A binder at this site has to suit two kinds of chemistry at once. The target, a bacterial ABM domain-containing protein, presents aromatic rings, which favor being covered, close to charged side chains and loop backbone, which need polar partners when water is displaced. The binder is a helical minibinder of 90 residues. None of these designs has been made or assayed, and all structures and outcomes are computed.

Target sequence: MILRRWSGRIRGADEAEYVDYIRRTGADEYAATEGNLGYQIVVRRGADGTSEVATLSWWRDVEAIKRFAGEAYELAHYYPEDDRYLIERPETVDHYEVVEDGRQA

Starting binder sequence: MKVEFTREEIEQLIRLLRIFLAEAEAPQFKRMLREMLRYLEAGMDVSGESYYRMLRAVQGNFGKSHPEFARLFARLDAKFRRAEAEEALQ

Predicted complex (target, then binder):
């Protein structure tokens, strides 16, 4: 099982709108992809009035991630509307092998 | 960023992206290609950081197998790098 983590930084005032945007543009694609095991959108609010927003998604294997994101799956994908929101954005998406899973089902 | 694509570059990019959209299978990648095309076809601003990153993602997925795109990308990439360098001097 693999955790795929993307994160960006936005103005705190845009948080609700940006989370809704990510949900509308991405969540259905998670659900439609064979081998997706679920997702969360998480926020860390900063004292400087900005927020980190991250998408966390769980995948059976790399082949499932490729079905979702394509062969160059480590490259982050952006859309022109992201320029309205993102103060910081990574070039690549982080992937972690899940070696222990203690979550309640 | 202040980046301008020529009419010929826009037409070439539209044609290539339509080919890639027909070939692509991954839904996140297909949605990106549709959005890139929508901006070009509507004459919308393509000089933003997100559009540049979308071009780089296309290069990562199709550049090796499509030399015509790799050459076009090299020209567009140079324009973005020049614009970034000019902003850093201000």
């Amino acid at each position: 099982m693999i955790l795929r983590r993307w994160s960006g930084r936005i103005r705190g005032a845009d948080e609700a709108e940006y989370v809704d945007y990510i949900r509308r543009t991405g969540a259905d694609e998670y659900a439609a992809t064979e081998g997706n095991l679920g997702y969360q959108i998480v926020v860390r609010r900063g004292a400087d009035g900005t927020s980190e927003v991250a998408t966390l998604s769980w995948w059976r294997d790399v082949e499932a991630i490729k079905r979702f994101a394509g062969e160059a799956y480590e490259l982050a994908h952006y859309y022109p509307e992201d320029d309205r929101y993102l103060i910081e954005r990574p070039e690549t998406v982080d992937h972690y092998e899940v070696v222990e899973d203690g979550r309640q089902a | 960023m202040k980046v301008e694509f020529t009419r010929e570059e826009i037409e070439q990019l539209i044609r290539l992206l339509r080919i890639f959209l027909a070939e692509a299978e991954a839904p996140q990648f297909k949605r990106m290609l549709r959005e890139m095309l929508r901006y070009l076809e509507a004459g919308m601003d393509v000089s933003g950081e997100s559009y540049y990153r979308m071009l780089r993602a296309v290069q990562g997925n199709f550049g090796k197998s499509h030399p015509e795109f790799a050459r076009l990308f090299a020209r567009l990439d140079a324009k973005f790098r020049r614009a970034e360098a000019e902003e850093a001097l201000q």

## Trial 1

Q: In the binder's helix 2, Gln28 rests against the target's Phe68 and His77 and hydrogen-bonds to both, backbone to backbone with Phe68. What follows from changing glutamine 28 to asparagine?

A: The modelled interface is about as good as before, and the starting design is retained. Asn28 keeps both hydrogen bonds but stops packing against His77. The surviving bonds may explain why a shorter amide is tolerated.

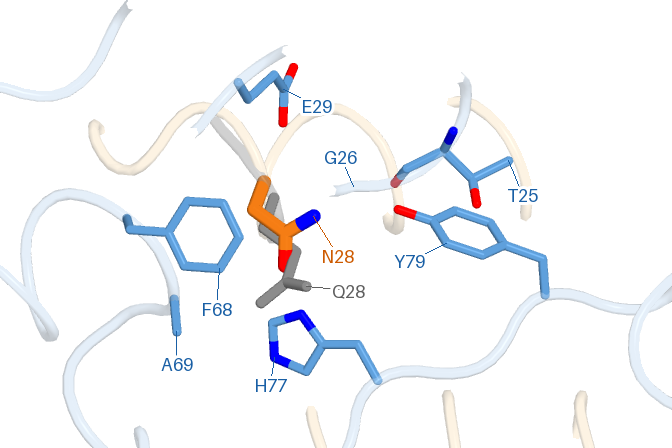
Glutamine 28 to asparagine, with the old side chain gray, the new one orange and target residues, including Phe68 and His77, blue. The close-ups each come from a single predicted structure, whose polar contacts are dashed; the text follows the consensus of the predictions, so the two can differ.

## Trial 2

Q: The binder's Ala26, in a loop, touches target Ala69, and its Phe29, in helix 2, touches target His77. Its Ser50, in helix 3, hydrogen-bonds to target Tyr79, Asp83 and Arg89. How do alanine 26 to tyrosine, phenylalanine 29 to leucine and serine 50 to glutamate fare together?

A: The combination is computed to be unfavorable and is dropped. No reliable binding arrangement emerges. Glutamate beside the acidic Asp83 is a plausible cause, but the edits cannot be separated.

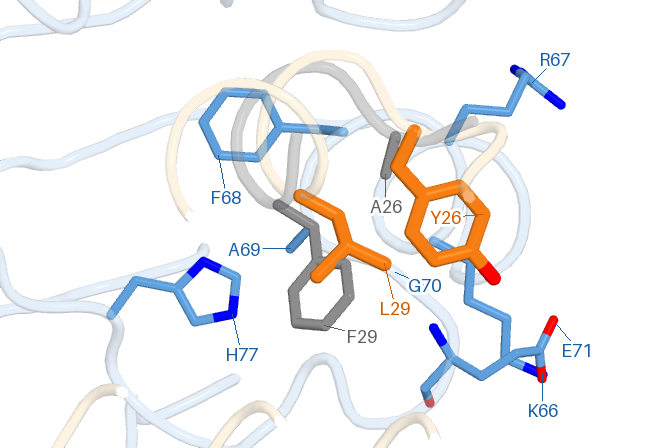
Alanine 26 to tyrosine and phenylalanine 29 to leucine, overlaid on the earlier design's pose near target Ala69 and His77.

## Trial 3

Q: Early in the binder's helix 3, Glu49 lies against target Arg89 and makes a backbone hydrogen bond to target Asp83. What does glutamate 49 to proline do?

A: The modelled interface improves, and this becomes the best design so far. Pro49 gives up the hydrogen bond but contacts both Asp83 and Arg89. Removing a negative charge near Asp83 probably helps, and proline generally fits well at the start of a helix.

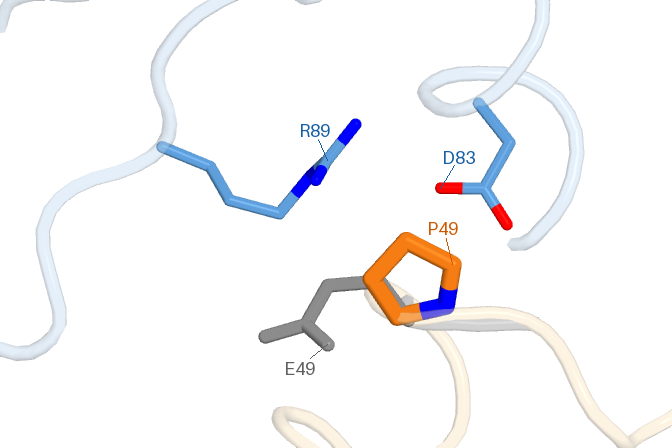
Glutamate 49 to proline, beside target Asp83 and Arg89.

## Trial 4

Q: Met54, in the binder's helix 3, nestles against the target's Tyr78, Tyr79 and Pro80. What is the effect of methionine 54 to isoleucine?

A: Predicted binding is essentially unchanged, so methionine stays. Ile54 reaches the same residues, suggesting that this patch accepts either medium-sized hydrophobic side chain.

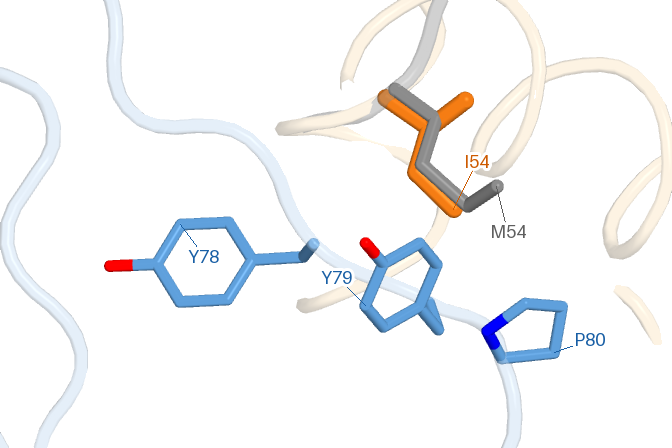
Methionine 54 to isoleucine, with target Tyr78, Tyr79 and Pro80.

## Trial 5

Q: The binder's Tyr39, in helix 2, meets target Pro80, part of the patch that its Met54 covers. What happens with tyrosine 39 to valine plus methionine 54 to tryptophan?

A: This variant is expected to be a much weaker binder and is set aside. Its position on the target is uncertain. Valine may fall short of Pro80, or tryptophan may crowd the patch, or both.

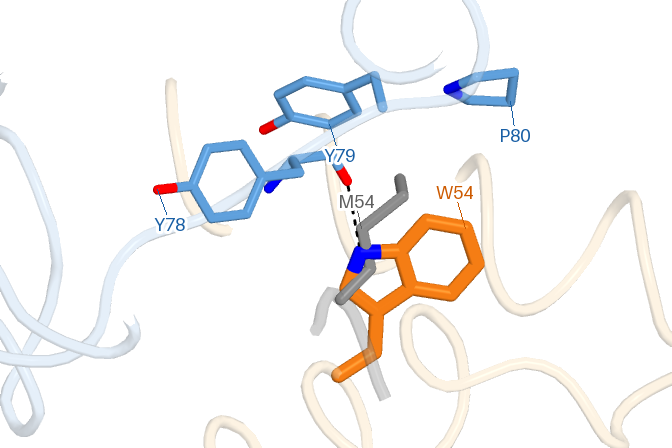
Methionine 54 to tryptophan, near target Tyr78, Tyr79 and Pro80.

## Trial 6

Q: Along the binder's helix 2, Glu35 touches target Tyr79, a turn from where Tyr39 meets target Pro80. How does the complex respond to glutamate 35 to tyrosine with tyrosine 39 to phenylalanine?

A: The pair is predicted to destabilize the complex severely, and neither edit is kept. Without a dependable model of the contacts, it is unclear whether the added ring, the lost charge or the missing hydroxyl matters most.

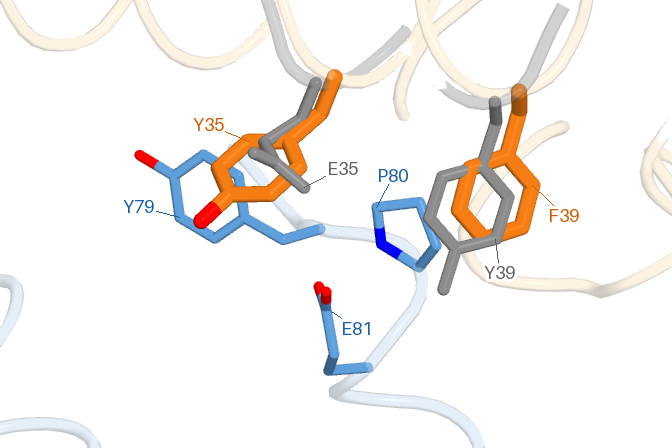
Glutamate 35 to tyrosine and tyrosine 39 to phenylalanine, with target Tyr79, Pro80 and Glu81.

## Trial 7

Q: Suppose only the binder's ring against target Pro80 is replaced. What comes of tyrosine 39 to glutamine?

A: The modelled interface deteriorates, so tyrosine remains. Gln39 still reaches Pro80, while around target Tyr79 the binder loses its Glu35 contact and gains others. A flexible amide probably covers proline less well than a flat aromatic ring does.

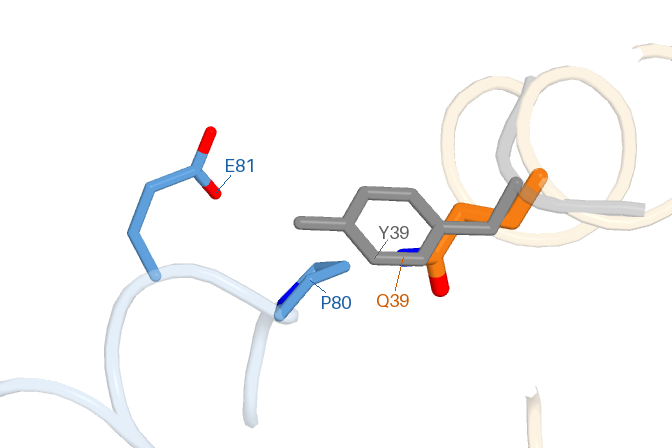
Tyrosine 39 to glutamine, next to target Pro80 and Glu81.

## Trial 8

Q: The binder's Glu35 leans on target Tyr79, and its Ser50 hydrogen-bonds to target Asp83 and Arg89. What results from glutamate 35 to phenylalanine and serine 50 to glutamine?

A: Together they are computed to be highly unfavorable and are discarded. The binder cannot be placed with confidence. Glutamine may be too long for serine's niche, although the ring at position 35 could also be responsible.

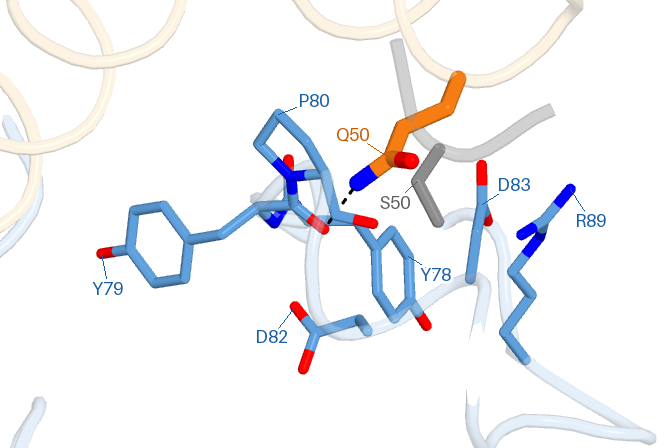
Serine 50 to glutamine, among target Tyr79, Asp83 and Arg89.

## Trial 9

Q: Arg56, in the binder's helix 3, contacts target Glu91 and forms a salt bridge with it. How does arginine 56 to lysine compare?

A: Lysine is predicted to stabilize the complex and joins the best design so far. It preserves the packing and the salt bridge, while binder Pro27 loses contact with target Phe68. These contacts do not explain the gain.

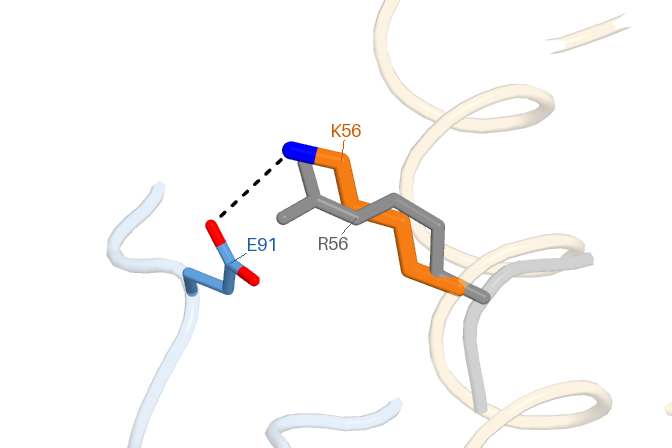
Arginine 56 to lysine, opposite target Glu91.

## Trial 10

Q: The binder's Gly48, in the loop before helix 3, only grazes target Asp83, and its Pro49 sits against target Asp83 and Arg89. What do glycine 48 to valine and proline 49 to tyrosine do?

A: The modelled interface deteriorates sharply, and both edits are left behind. Val48 now presses on Asp83, and Tyr49 touches only Arg89. Binder Ser50 loses its hydrogen bond to Arg89, and binder Tyr51 leaves target Pro80. Bulk from either edit may displace the start of the helix.

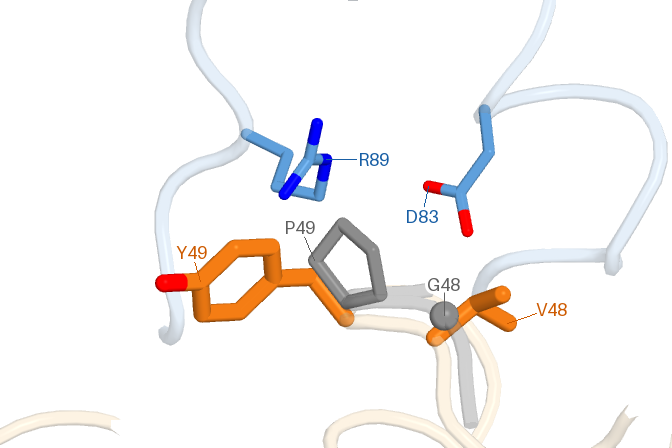
Glycine 48 to valine and proline 49 to tyrosine, by target Asp83 and Arg89.

## Trial 11

Q: Arg53, in the binder's helix 3, lies along target Tyr78 and Glu91 and hydrogen-bonds to the backbone of target Arg89. What follows the charge reversal of arginine 53 to aspartate?

A: A weaker binder is expected, so the edit is not adopted. Asp53 keeps the Tyr78 contact and gains a salt bridge with Arg89, but loses the backbone bond and the Glu91 contact. Those losses, or an acid near Glu91, may outweigh the new ion pair.

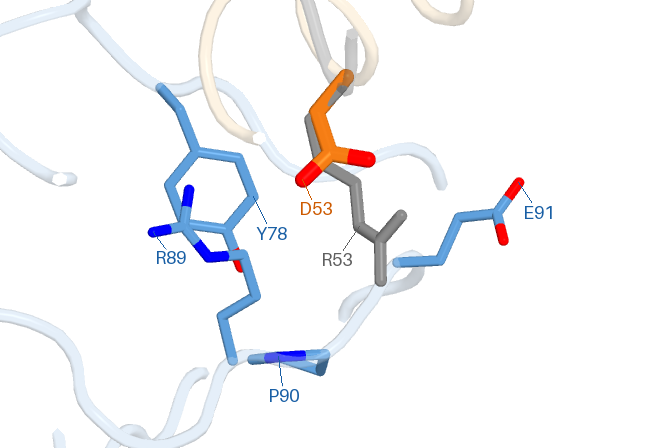
Arginine 53 to aspartate, with target Tyr78, Arg89 and Glu91.

## Trial 12

Q: The binder's Arg53 contacts target Tyr78, Arg89 and Glu91. A turn further on, its Ala57 scarcely reaches target Leu75, Ala76 and His77. What about arginine 53 to glutamine with alanine 57 to valine?

A: The modelled interface improves greatly, and both edits are carried forward. Gln53 stays against Tyr78 and hydrogen-bonds to the backbones of Ala76 and Glu91, while Val57 settles onto Leu75 and His77. The amide plausibly bridges two target loops as valine fills a gap, but their separate shares are unknown.

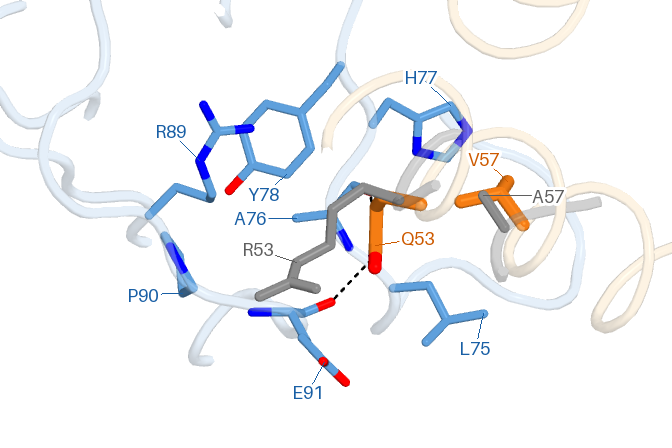
Arginine 53 to glutamine and alanine 57 to valine, with target Leu75 through Tyr78 and Glu91.

## Trial 13

Q: In the binder's helix 2, Gln28 now touches target Phe68, Ala69 and His77, Phe29 only brushes them, and Met32 meets His77. What is the result of glutamine 28 to isoleucine, phenylalanine 29 to valine and methionine 32 to glycine?

A: The set is computed to be favorable and enters the best design so far. Ile28 retains those contacts and the backbone hydrogen bond with Phe68. Val29 and Gly32 hardly meet the target, and binder Arg31 loses its salt bridge to target Glu29. Isoleucine may suit its largely nonpolar neighbors, or trimming the other side chains may ease the fit; no edit is isolated.

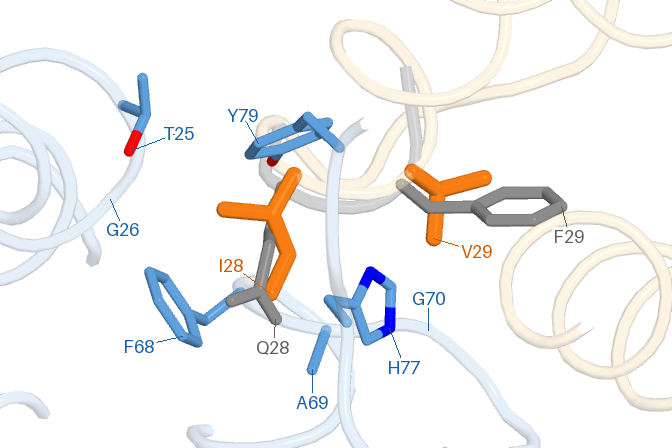
Glutamine 28 to isoleucine and phenylalanine 29 to valine, near target Phe68, Ala69 and His77.

## Trial 14

Q: The binder's Arg31, in helix 2, rests on target Thr25 and Tyr79. Its Gln53 touches target Tyr78 and bonds to the target backbone at Ala76 and Glu91. How do arginine 31 to methionine and glutamine 53 to serine fare?

A: They are computed to be roughly neutral and are not taken up. Met31 makes the same contacts as arginine, while Ser53 keeps Tyr78 but loses the hydrogen bonds. Those bonds may be dispensable, unless methionine or shifts elsewhere compensate.

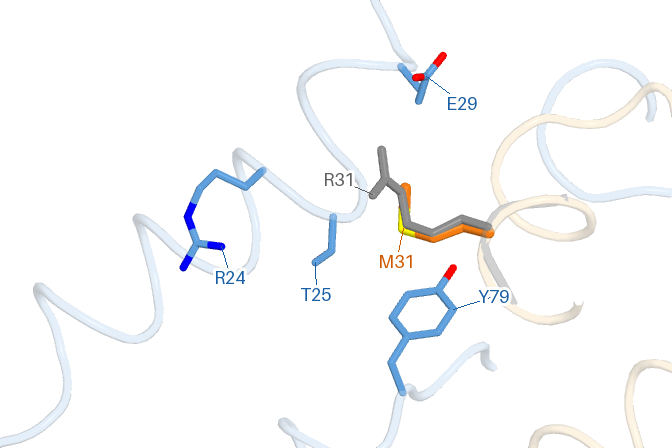
Arginine 31 to methionine, with target Thr25, Glu29 and Tyr79.

## Trial 15

Q: The binder's Ser50 hydrogen-bonds to target Asp83, Arg89 and the backbone of Tyr79, and its own backbone also bonds to Asp83. What does serine 50 to asparagine do?

A: It is predicted to destabilize the complex markedly, so serine stays. Asn50 presses against target Tyr78, Asp83 and Arg89 and still bonds to the last two, but both bonds involving backbone disappear. The larger side chain probably prevents the helix from seating closely.

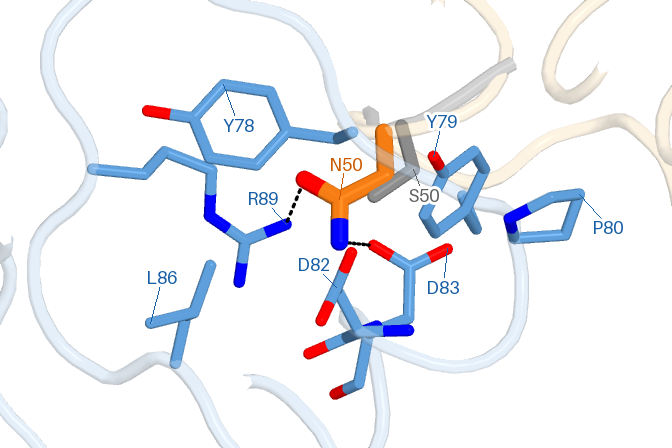
Serine 50 to asparagine, among target Tyr78, Tyr79, Asp83 and Arg89.

## Trial 16

Q: The binder's Pro49 lies against target Asp83 and Arg89. What is the effect of proline 49 to arginine?

A: Binding is expected to be about the same, and proline is retained. Arg49 restores the backbone hydrogen bond to Asp83 and touches Arg89, bringing like charges close. These effects may cancel. The tie also fits the idea that proline's earlier gain comes from removing glutamate.

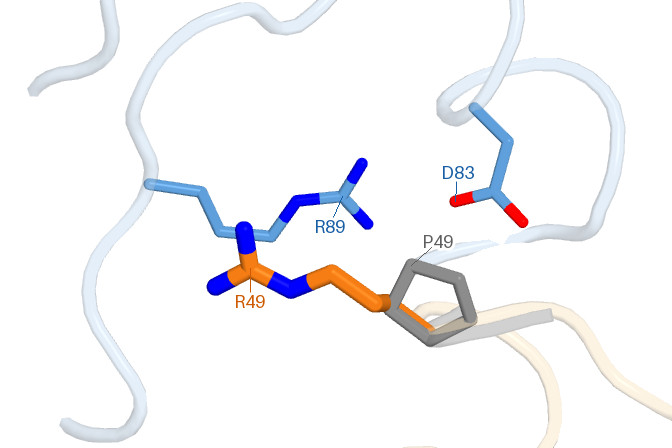
Proline 49 to arginine, beside target Asp83 and Arg89.

## What this target wants

The best design overall comes from trial 13 and includes the edits of trials 3, 9 and 12. Its interface is modelled with confidence, and it is expected to be a much stronger binder than the start.

Final binder sequence: MKVEFTREEIEQLIRLLRIFLAEAEAPIVKRGLREMLRYLEAGMDVSGPSYYQMLKVVQGNFGKSHPEFARLFARLDAKFRRAEAEEALQ

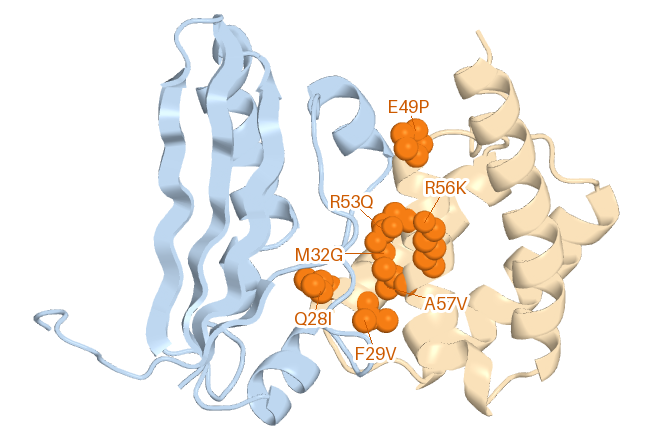
The whole final complex, with the target pale blue, the binder pale orange and side chains that differ from the start as orange spheres.

On the binder's helix 3, the predictions favor a small serine at 50, bonding to target Tyr79, Asp83 and Arg89, preceded by proline or arginine at 49. Methionine or isoleucine at 54 covers target Tyr78 through Pro80, and lysine at 56 pairs with target Glu91. Glutamine at 53 and valine at 57 are favored as a pair. Binder Asn61, never edited, bonds to the target backbone at Glu71 and Ala72.

On helix 2, they favor tyrosine at 39 against target Pro80, and isoleucine at 28 against target Phe68 and His77, accompanied by valine at 29 and glycine at 32. Long side chains at 31 and 35 lie against target Tyr79.

The predictions argue most directly against asparagine at 50, an acid at 49 or 53, and glutamine at 39. Aromatic rings at 35, tryptophan at 54 and valine at 48 with tyrosine at 49 also look risky, although that evidence comes only from combined edits.